The surface we are looking at is a patch of helices and connecting loops, where leucine and isoleucine side chains lie beside aspartates and glutamates. It belongs to a chemotaxis phosphatase CheX-like domain-containing protein from Virgisporangium, and the binder covering it is a nanobody.

Here is the target: MTTHEMPQESDLWAITEMIWASYLDPLGENPLMAGAAPHKDDDVHGSVSVTGAWDGQVVVTFSQVAAQRATAALLGIDFEEVSSADVMDAVGELVNIIGGSVKSLMPQPTVLSLPSVRTGPPGELVGTEMLVLTGTWMEEPVSIAVLESADAYAGTGGTSR

And here is the starting nanobody: EVKLVESGGGLVQPGGSLRLSCAASGSNSYMARMGWYRQTPGKQRDLVADIRLSSTTRYGDSVKGRFTISRDNTKNTVYLQMNSLKPEDTAVYYCYGKQFGGGEYWGQGTQVTVSS

This is the structural model for those sequences.
Amino acid sequence: MTTHEMPQESDLWAITEMIWASYLDPLGENPLMAGAAPHKDDDVHGSVSVTGAWDGQVVVTFSQVAAQRATAALLGIDFEEVSSADVMDAVGELVNIIGGSVKSLMPQPTVLSLPSVRTGPPGELVGTEMLVLTGTWMEEPVSIAVLESADAYAGTGGTSR
Amino acid sequence: EVKLVESGGGLVQPGGSLRLSCAASGSNSYMARMGWYRQTPGKQRDLVADIRLSSTTRYGDSVKGRFTISRDNTKNTVYLQMNSLKPEDTAVYYCYGKQFGGGEYWGQGTQVTVSS
């Protein structure tokens, strides 16, 4: 049954615009702009998994400065007050919000995992990039990737292909 | 809806101590930052202390060394231990909570009076 319409790039962009308007840039002064988002070795990556009627992962990647800026906005504190522990907490909450929004566009029922946050170079992504959004926020790279798990569902005896 | 409920205010002599408590309840009551502001009649609310989920604290200059803020994340509760109280600490103390991103919430206030 394929009556459920899978999300498209425009849906991911709409989610992102809503998240910025609600949480990161409520005055609309510094929107996320589409563009290249080159990775750095100290990027902050937040991820959540979705399992159930659809299996996949949502990964959000911020440069350190973008992560600190997001953290300041989310906590309502000055940029200069942001600590690395604050970043880990804030990016975790942000990826939970973004992941929940992506989950709502998928076939149901599904469940969302707890978030995972790390710093470092890009990790190995498992699955197929279904959607990728890249851009800049005040000249800092930001990306969001939605990955679909390989068709390893065990309904027919499971495979590791 | 988030609600913040303060307790622990009252009348105390100079040099005395009080402990304020504030519990956050309701759906999505998980707070990025919680704390206390105080207000005297005709003035703006001033930061007394706040504490982040990371346990990082911030204090107003007039209370540093005398007041200690802490939080119990399992109870969604913030505490303010007020020692060496002075008459100038007399005010209404408001619990404050900031959600990640959006909402800011205030308690209804508790009176602290320091007088001989």

Every structure here is predicted, and every statement about binding is inferred from those models without any measurement. Residues are numbered sequentially along each chain, with no antibody scheme.

At the start, the nanobody's CDR1 touches target L75, G76 and I77. CDR2 faces the target's acidic E81, D86 and D89, and CDR3 lies against target L74, L75, A90 and E93. Each mutant is made from the best nanobody so far, which we call the template.

## Positions 30 and 58

We begin with Y30->I/R58->K, which is predicted to strengthen binding. In CDR1, Y30 has no stable contact, while isoleucine just grazes target E93. In CDR2, lysine keeps the arginine's salt bridge to target E81, and binder R52 now forms one with E81 too. We cannot divide the credit, and both substitutions enter the template.

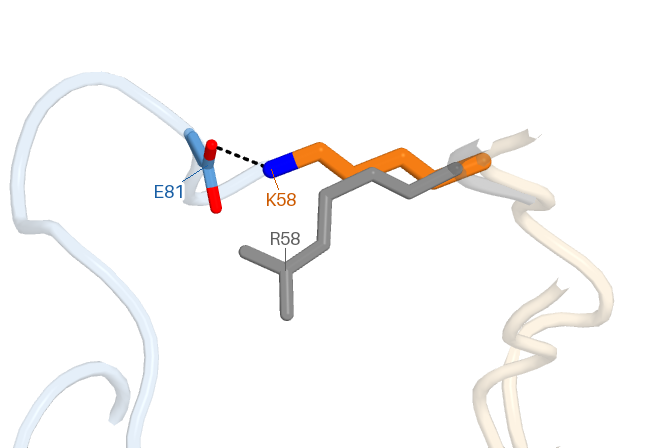
R58->K beside target E81, with the old side chain gray, the new one orange and the target blue. The close-ups each come from a single predicted structure, whose polar contacts are dashed; the text counts only contacts that most of the models share.

## Positions 52 and 53

With R52->Y/L53->Y, predicted binding is far weaker. Binder R52 forms salt bridges with target E81 and D86 and hydrogen-bonds to the E81 backbone, while L53 rests on target D89. The mutant cannot be placed reliably, plausibly because bulky, neutral rings cannot replace that charge pairing.

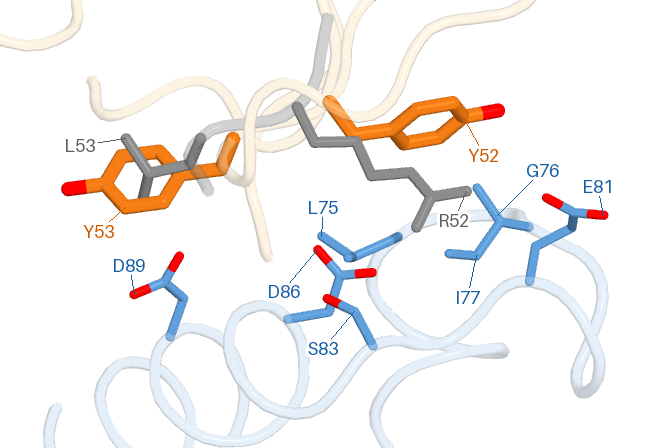
R52->Y/L53->Y, with target residues including E81, D86 and D89.

## Positions 33 and 101

Next is R33->K/G101->D, and computed binding goes down sharply. Binder R33 hydrogen-bonds to the backbone of target L75 and G76, and G101 makes a backbone-to-backbone bond with target L74. No dependable complex emerges. Lysine may miss arginine's hydrogen bonds, or aspartate may fit poorly where glycine sat.

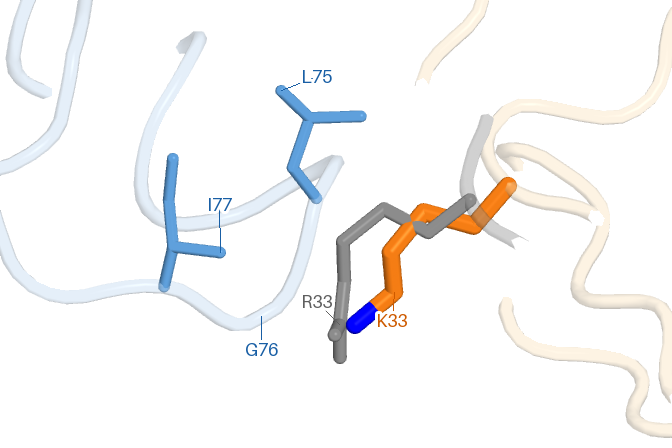
R33->K near target L75, G76 and I77.

## Position 53

L53->K is predicted to strengthen binding greatly. Like the leucine, the lysine lies against target D89. Elsewhere, binder K98 gains contact with target G76, and F100 with target D89. No salt bridge appears at position 53, but a positive charge probably suits this acidic neighborhood. K53 joins the template.

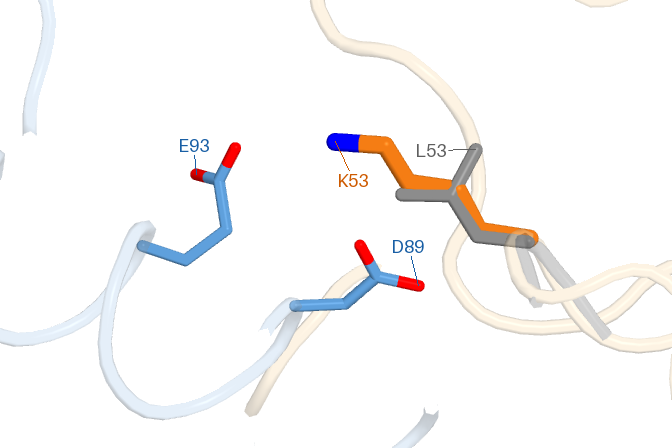
L53->K beside target D89 and E93.

## Position 52

For R52->K, predicted binding is weaker. Lysine keeps the salt bridge to target D86 and the bond to the E81 backbone, but loses the E81 salt bridge. Arginine's broad, forked tip seems better able to reach both acids.

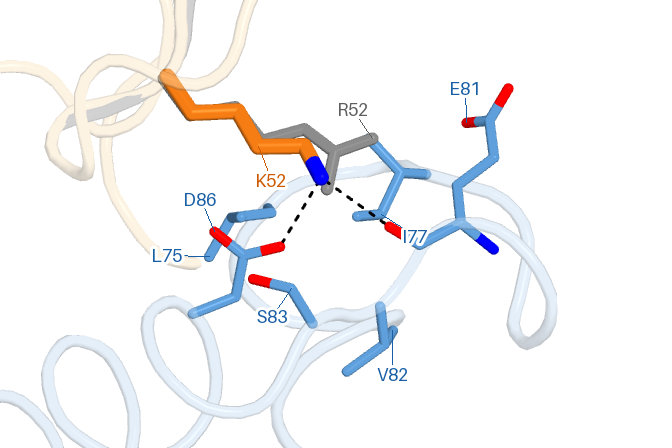
R52->K, with target residues including L75, E81 and D86.

## Positions 100 and 101

F100->D/G101->K sends computed binding far down. In the template, F100 lies against target L75, D89, A90 and E93, and G101 bonds to the backbone of target L74. The mutant's placement is uncertain. Trading a ring for an acid among acids looks costly, though losing glycine may also matter.

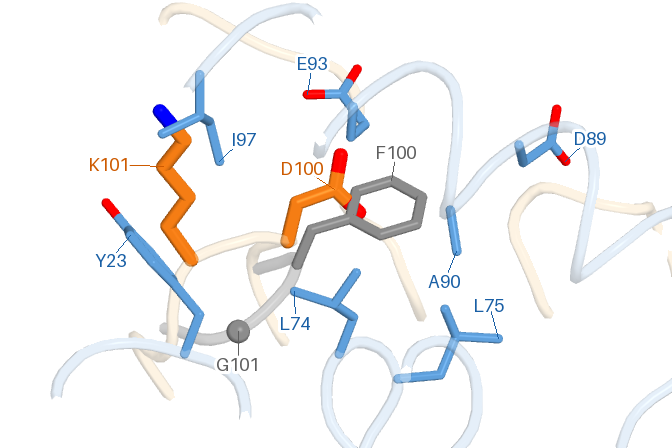
F100->D/G101->K laid onto the template's pose, near target L74, L75, D89 and E93.

## Positions 52 and 100

R52->K/F100->H is predicted to weaken binding. Again K52 lacks the salt bridge to target E81. Histidine hydrogen-bonds to target D89 and still touches E93, but leaves L75 and A90. Binder K53 gains a salt bridge to target D89, yet the new polar contacts apparently fail to cover the losses.

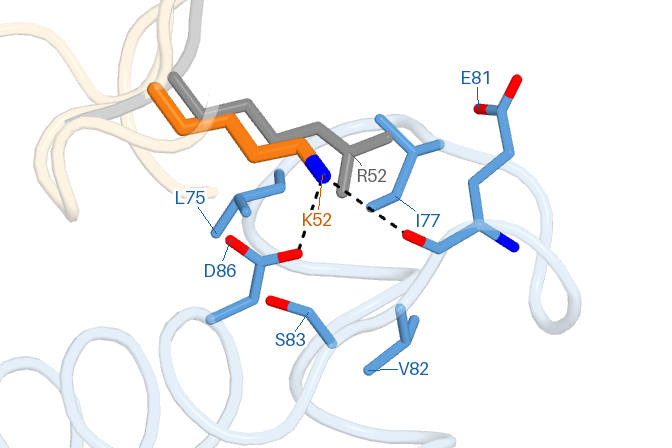
The R52->K substitution of this pair, near target E81 and D86.

## Position 54

With S54->D, computed binding goes down steeply. The serine touches target A85, hydrogen-bonds to D86 and uses its backbone to bond to D89. Aspartate finds a hydrogen bond to target S83, but sets its negative charge close to D86. Repulsion is the likely problem, and binder R52 also loses its packing against target L75 and D86.

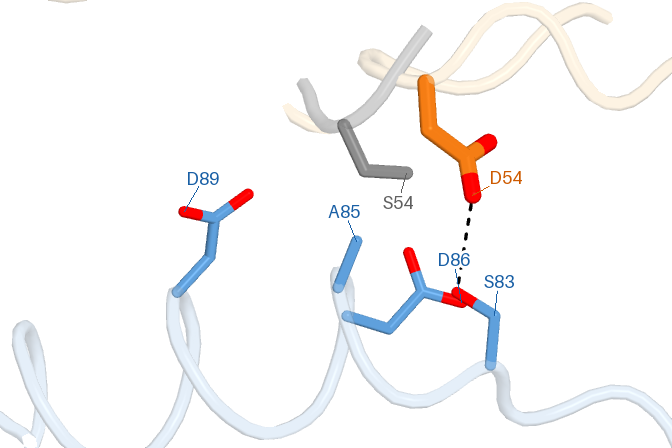
S54->D among target S83, A85, D86 and D89.

## Methionine 52, asparagine 100

Now take R52->M/F100->N: predicted binding is much weaker. We have no trustworthy pose, so we reason from what is removed. Methionine has no charge to offer target E81 and D86, and asparagine has no ring to cover target L75 and A90.

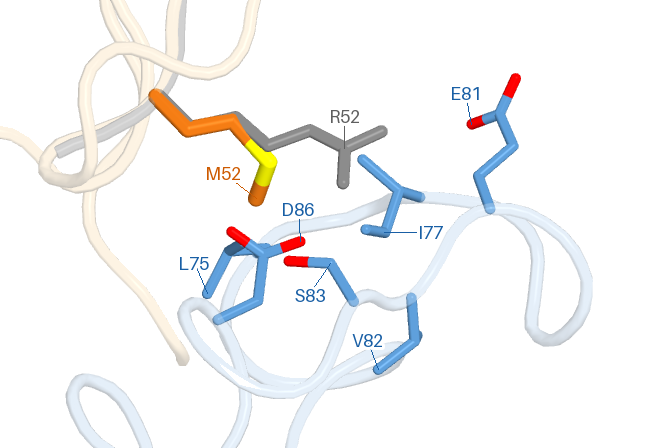
R52->M laid onto the template's pose, near target E81 and D86.

## Asparagine 52, isoleucine 100

R52->N/F100->I is also predicted to weaken binding greatly, and its new contacts cannot be read with confidence. Position 100 stays hydrophobic, but short, neutral asparagine cannot form salt bridges with target E81 and D86. Either substitution could be responsible.

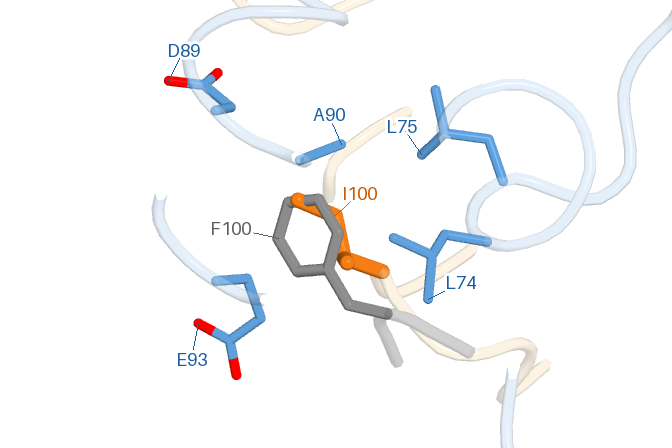
F100->I beside target L74, L75, D89, A90 and E93.

## Positions 33 and 54

For R33->S/S54->H, computed binding goes a long way down, with no convincing placement. Serine is probably too short to reach the backbone of target L75 and G76 as R33 does. Histidine may crowd the spot where S54 meets target A85 and D86.

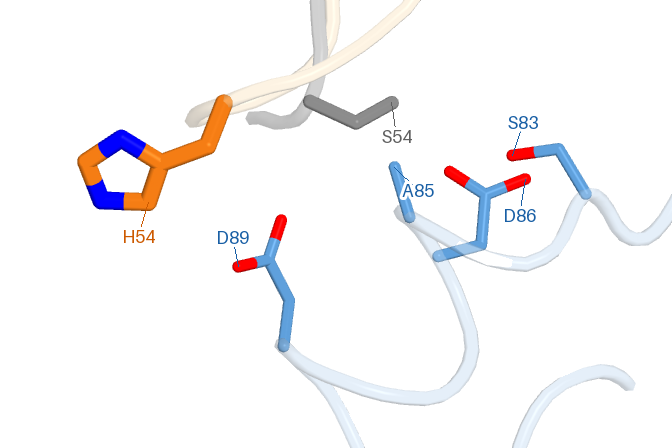
S54->H near target S83, A85, D86 and D89.

## Positions 100 and 103

With F100->W/G103->P, predicted binding is stronger. Tryptophan keeps the phenylalanine's contacts and adds target L74, although binder A32 and R52 come away from target L75. Position 103 has no stable contact before or after. The larger ring may cover the patch better, or proline may steady CDR3. Both go into the template.

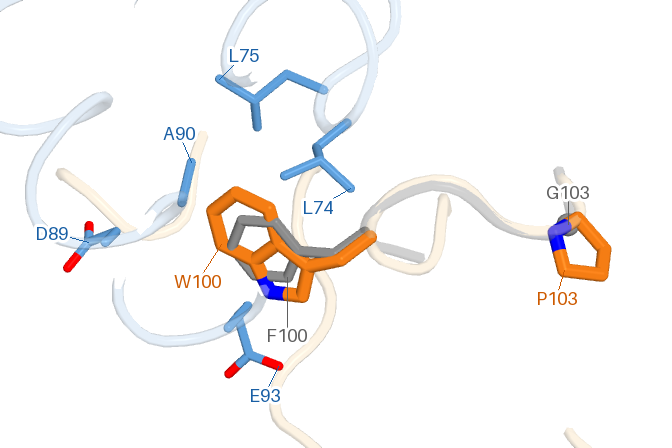
F100->W/G103->P, with target L74, L75, D89, A90 and E93.

## Position 33

R33->N is predicted to weaken binding severely. Arginine bonds to the backbone of target L75 and G76 and leans on I77, whereas asparagine only brushes L75. This isolates position 33, and suggests that a polar side chain needs reach here.

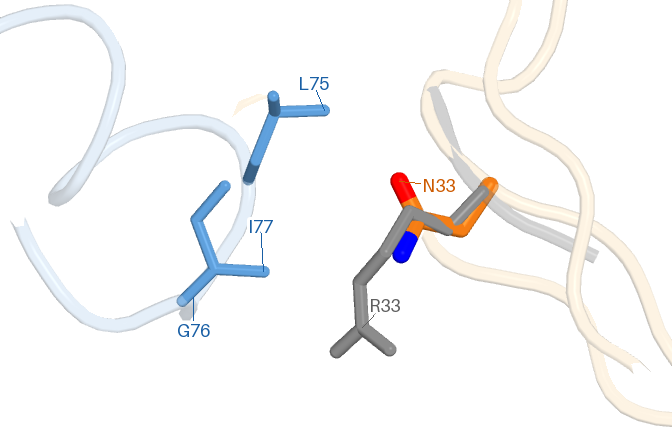
R33->N beside target L75, G76 and I77.

## Positions 52 and 98

R52->K/K98->R leaves computed binding essentially unchanged. K52 again gives up the salt bridge to target E81. In CDR3, R98 keeps the lysine's contacts with target L75 and G76 and adds hydrogen bonds to the backbone of A73, L74 and L75. That gain may offset the loss, and the template stays as it is.

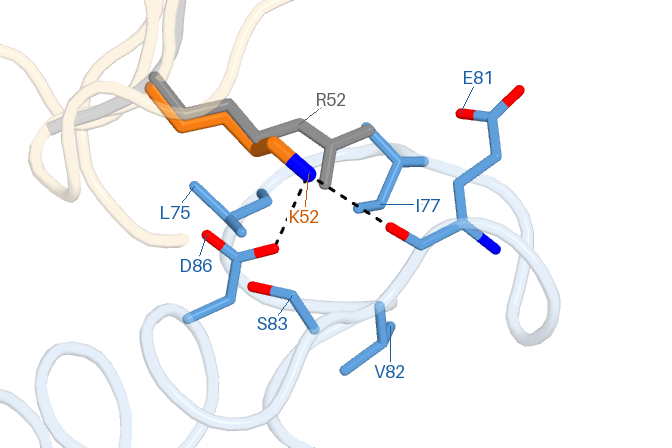
R52->K near target L75, I77, E81 and D86.

## Positions 54 and 58

For S54->F/K58->N, predicted binding is far weaker, and the model settles on no reliable arrangement. Phenylalanine cannot supply serine's side-chain hydrogen bond to target D86 and may be too large, while asparagine removes the charge that pairs with target E81.

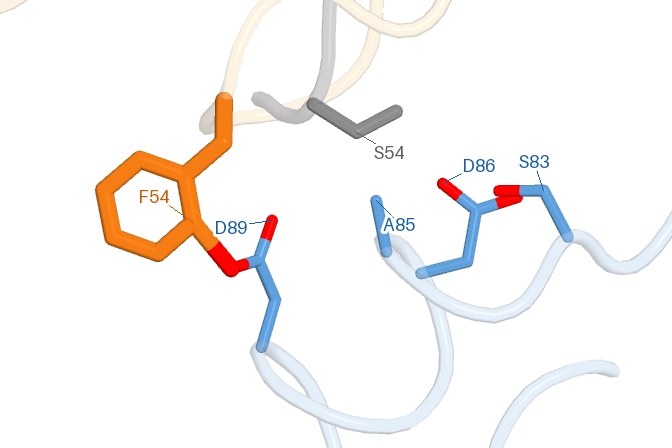
S54->F among target S83, A85, D86 and D89.

## Positions 57 and 100

T57->P/W100->F takes computed binding sharply down. Returning to phenylalanine loses the ring's contact with target L74. Position 57 has no lasting contact in either form, yet binder S54 loses its hold on target A85 and D86. Proline may distort CDR2, though the pair does not separate these effects.

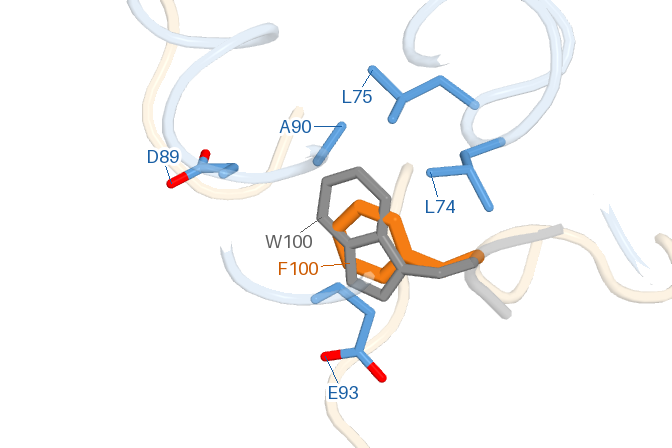
W100->F beside target L74, L75, D89, A90 and E93.

## Aspartate at 52

R52->D is predicted to weaken binding greatly. A short acid replaces the arginine that pairs with target E81 and D86, and no credible complex results. Attraction has presumably turned into repulsion.

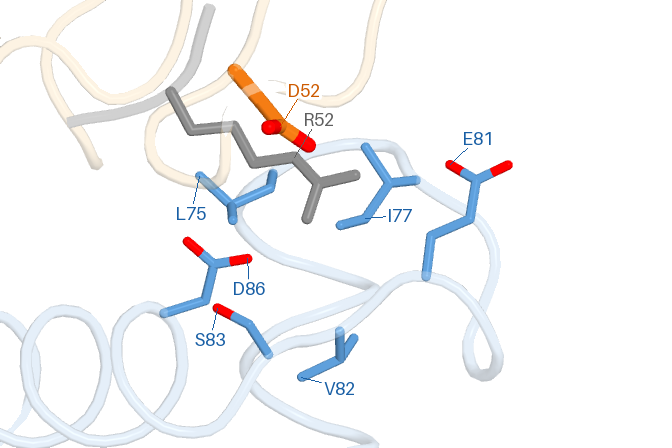
R52->D, with target residues including E81, S83 and D86.

## What this target wants

The best design overall carries Y30->I/L53->K/R58->K/F100->W/G103->P. Its interface is modelled with confidence, and its predicted binding is far stronger than the starting nanobody's.

Here is its sequence: EVKLVESGGGLVQPGGSLRLSCAASGSNSIMARMGWYRQTPGKQRDLVADIRKSSTTKYGDSVKGRFTISRDNTKNTVYLQMNSLKPEDTAVYYCYGKQWGGPEYWGQGTQVTVSS

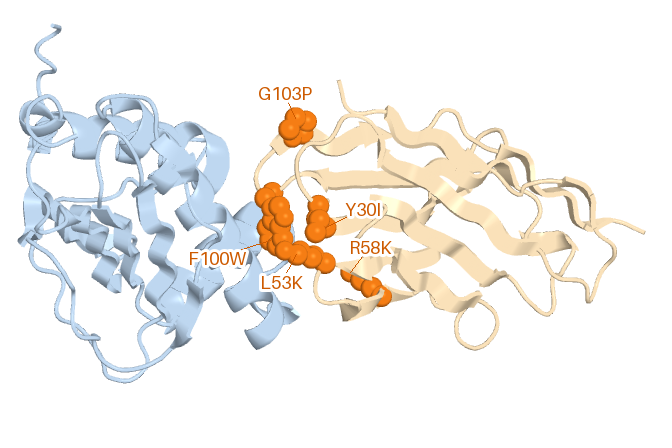
The whole final complex, with the target pale blue, the binder pale orange and side chains that differ from the start as orange spheres.

The predictions favor a positive CDR2 facing the target's acids: arginine at 52 spanning target E81 and D86, lysine at 53 against target D89, and lysine at 58 paired with target E81. Among these, position 54 does best as a small, neutral serine that hydrogen-bonds to target D86.

They also favor a long arginine at 33, reaching the backbone of target L75 and G76, and a large aromatic ring at 100, covering target L74, L75 and A90. Binder G101 and a lysine or arginine at 98 complete the contact with that stretch of the target.

What they disfavor is an acid at 52 or 54 and a short side chain at 33. Mutants with a bulky residue at 54, a proline at 57, a smaller or polar residue at 100, or a charge at 101 also fare poorly, but those substitutions always come paired with another, so we hold those warnings more loosely.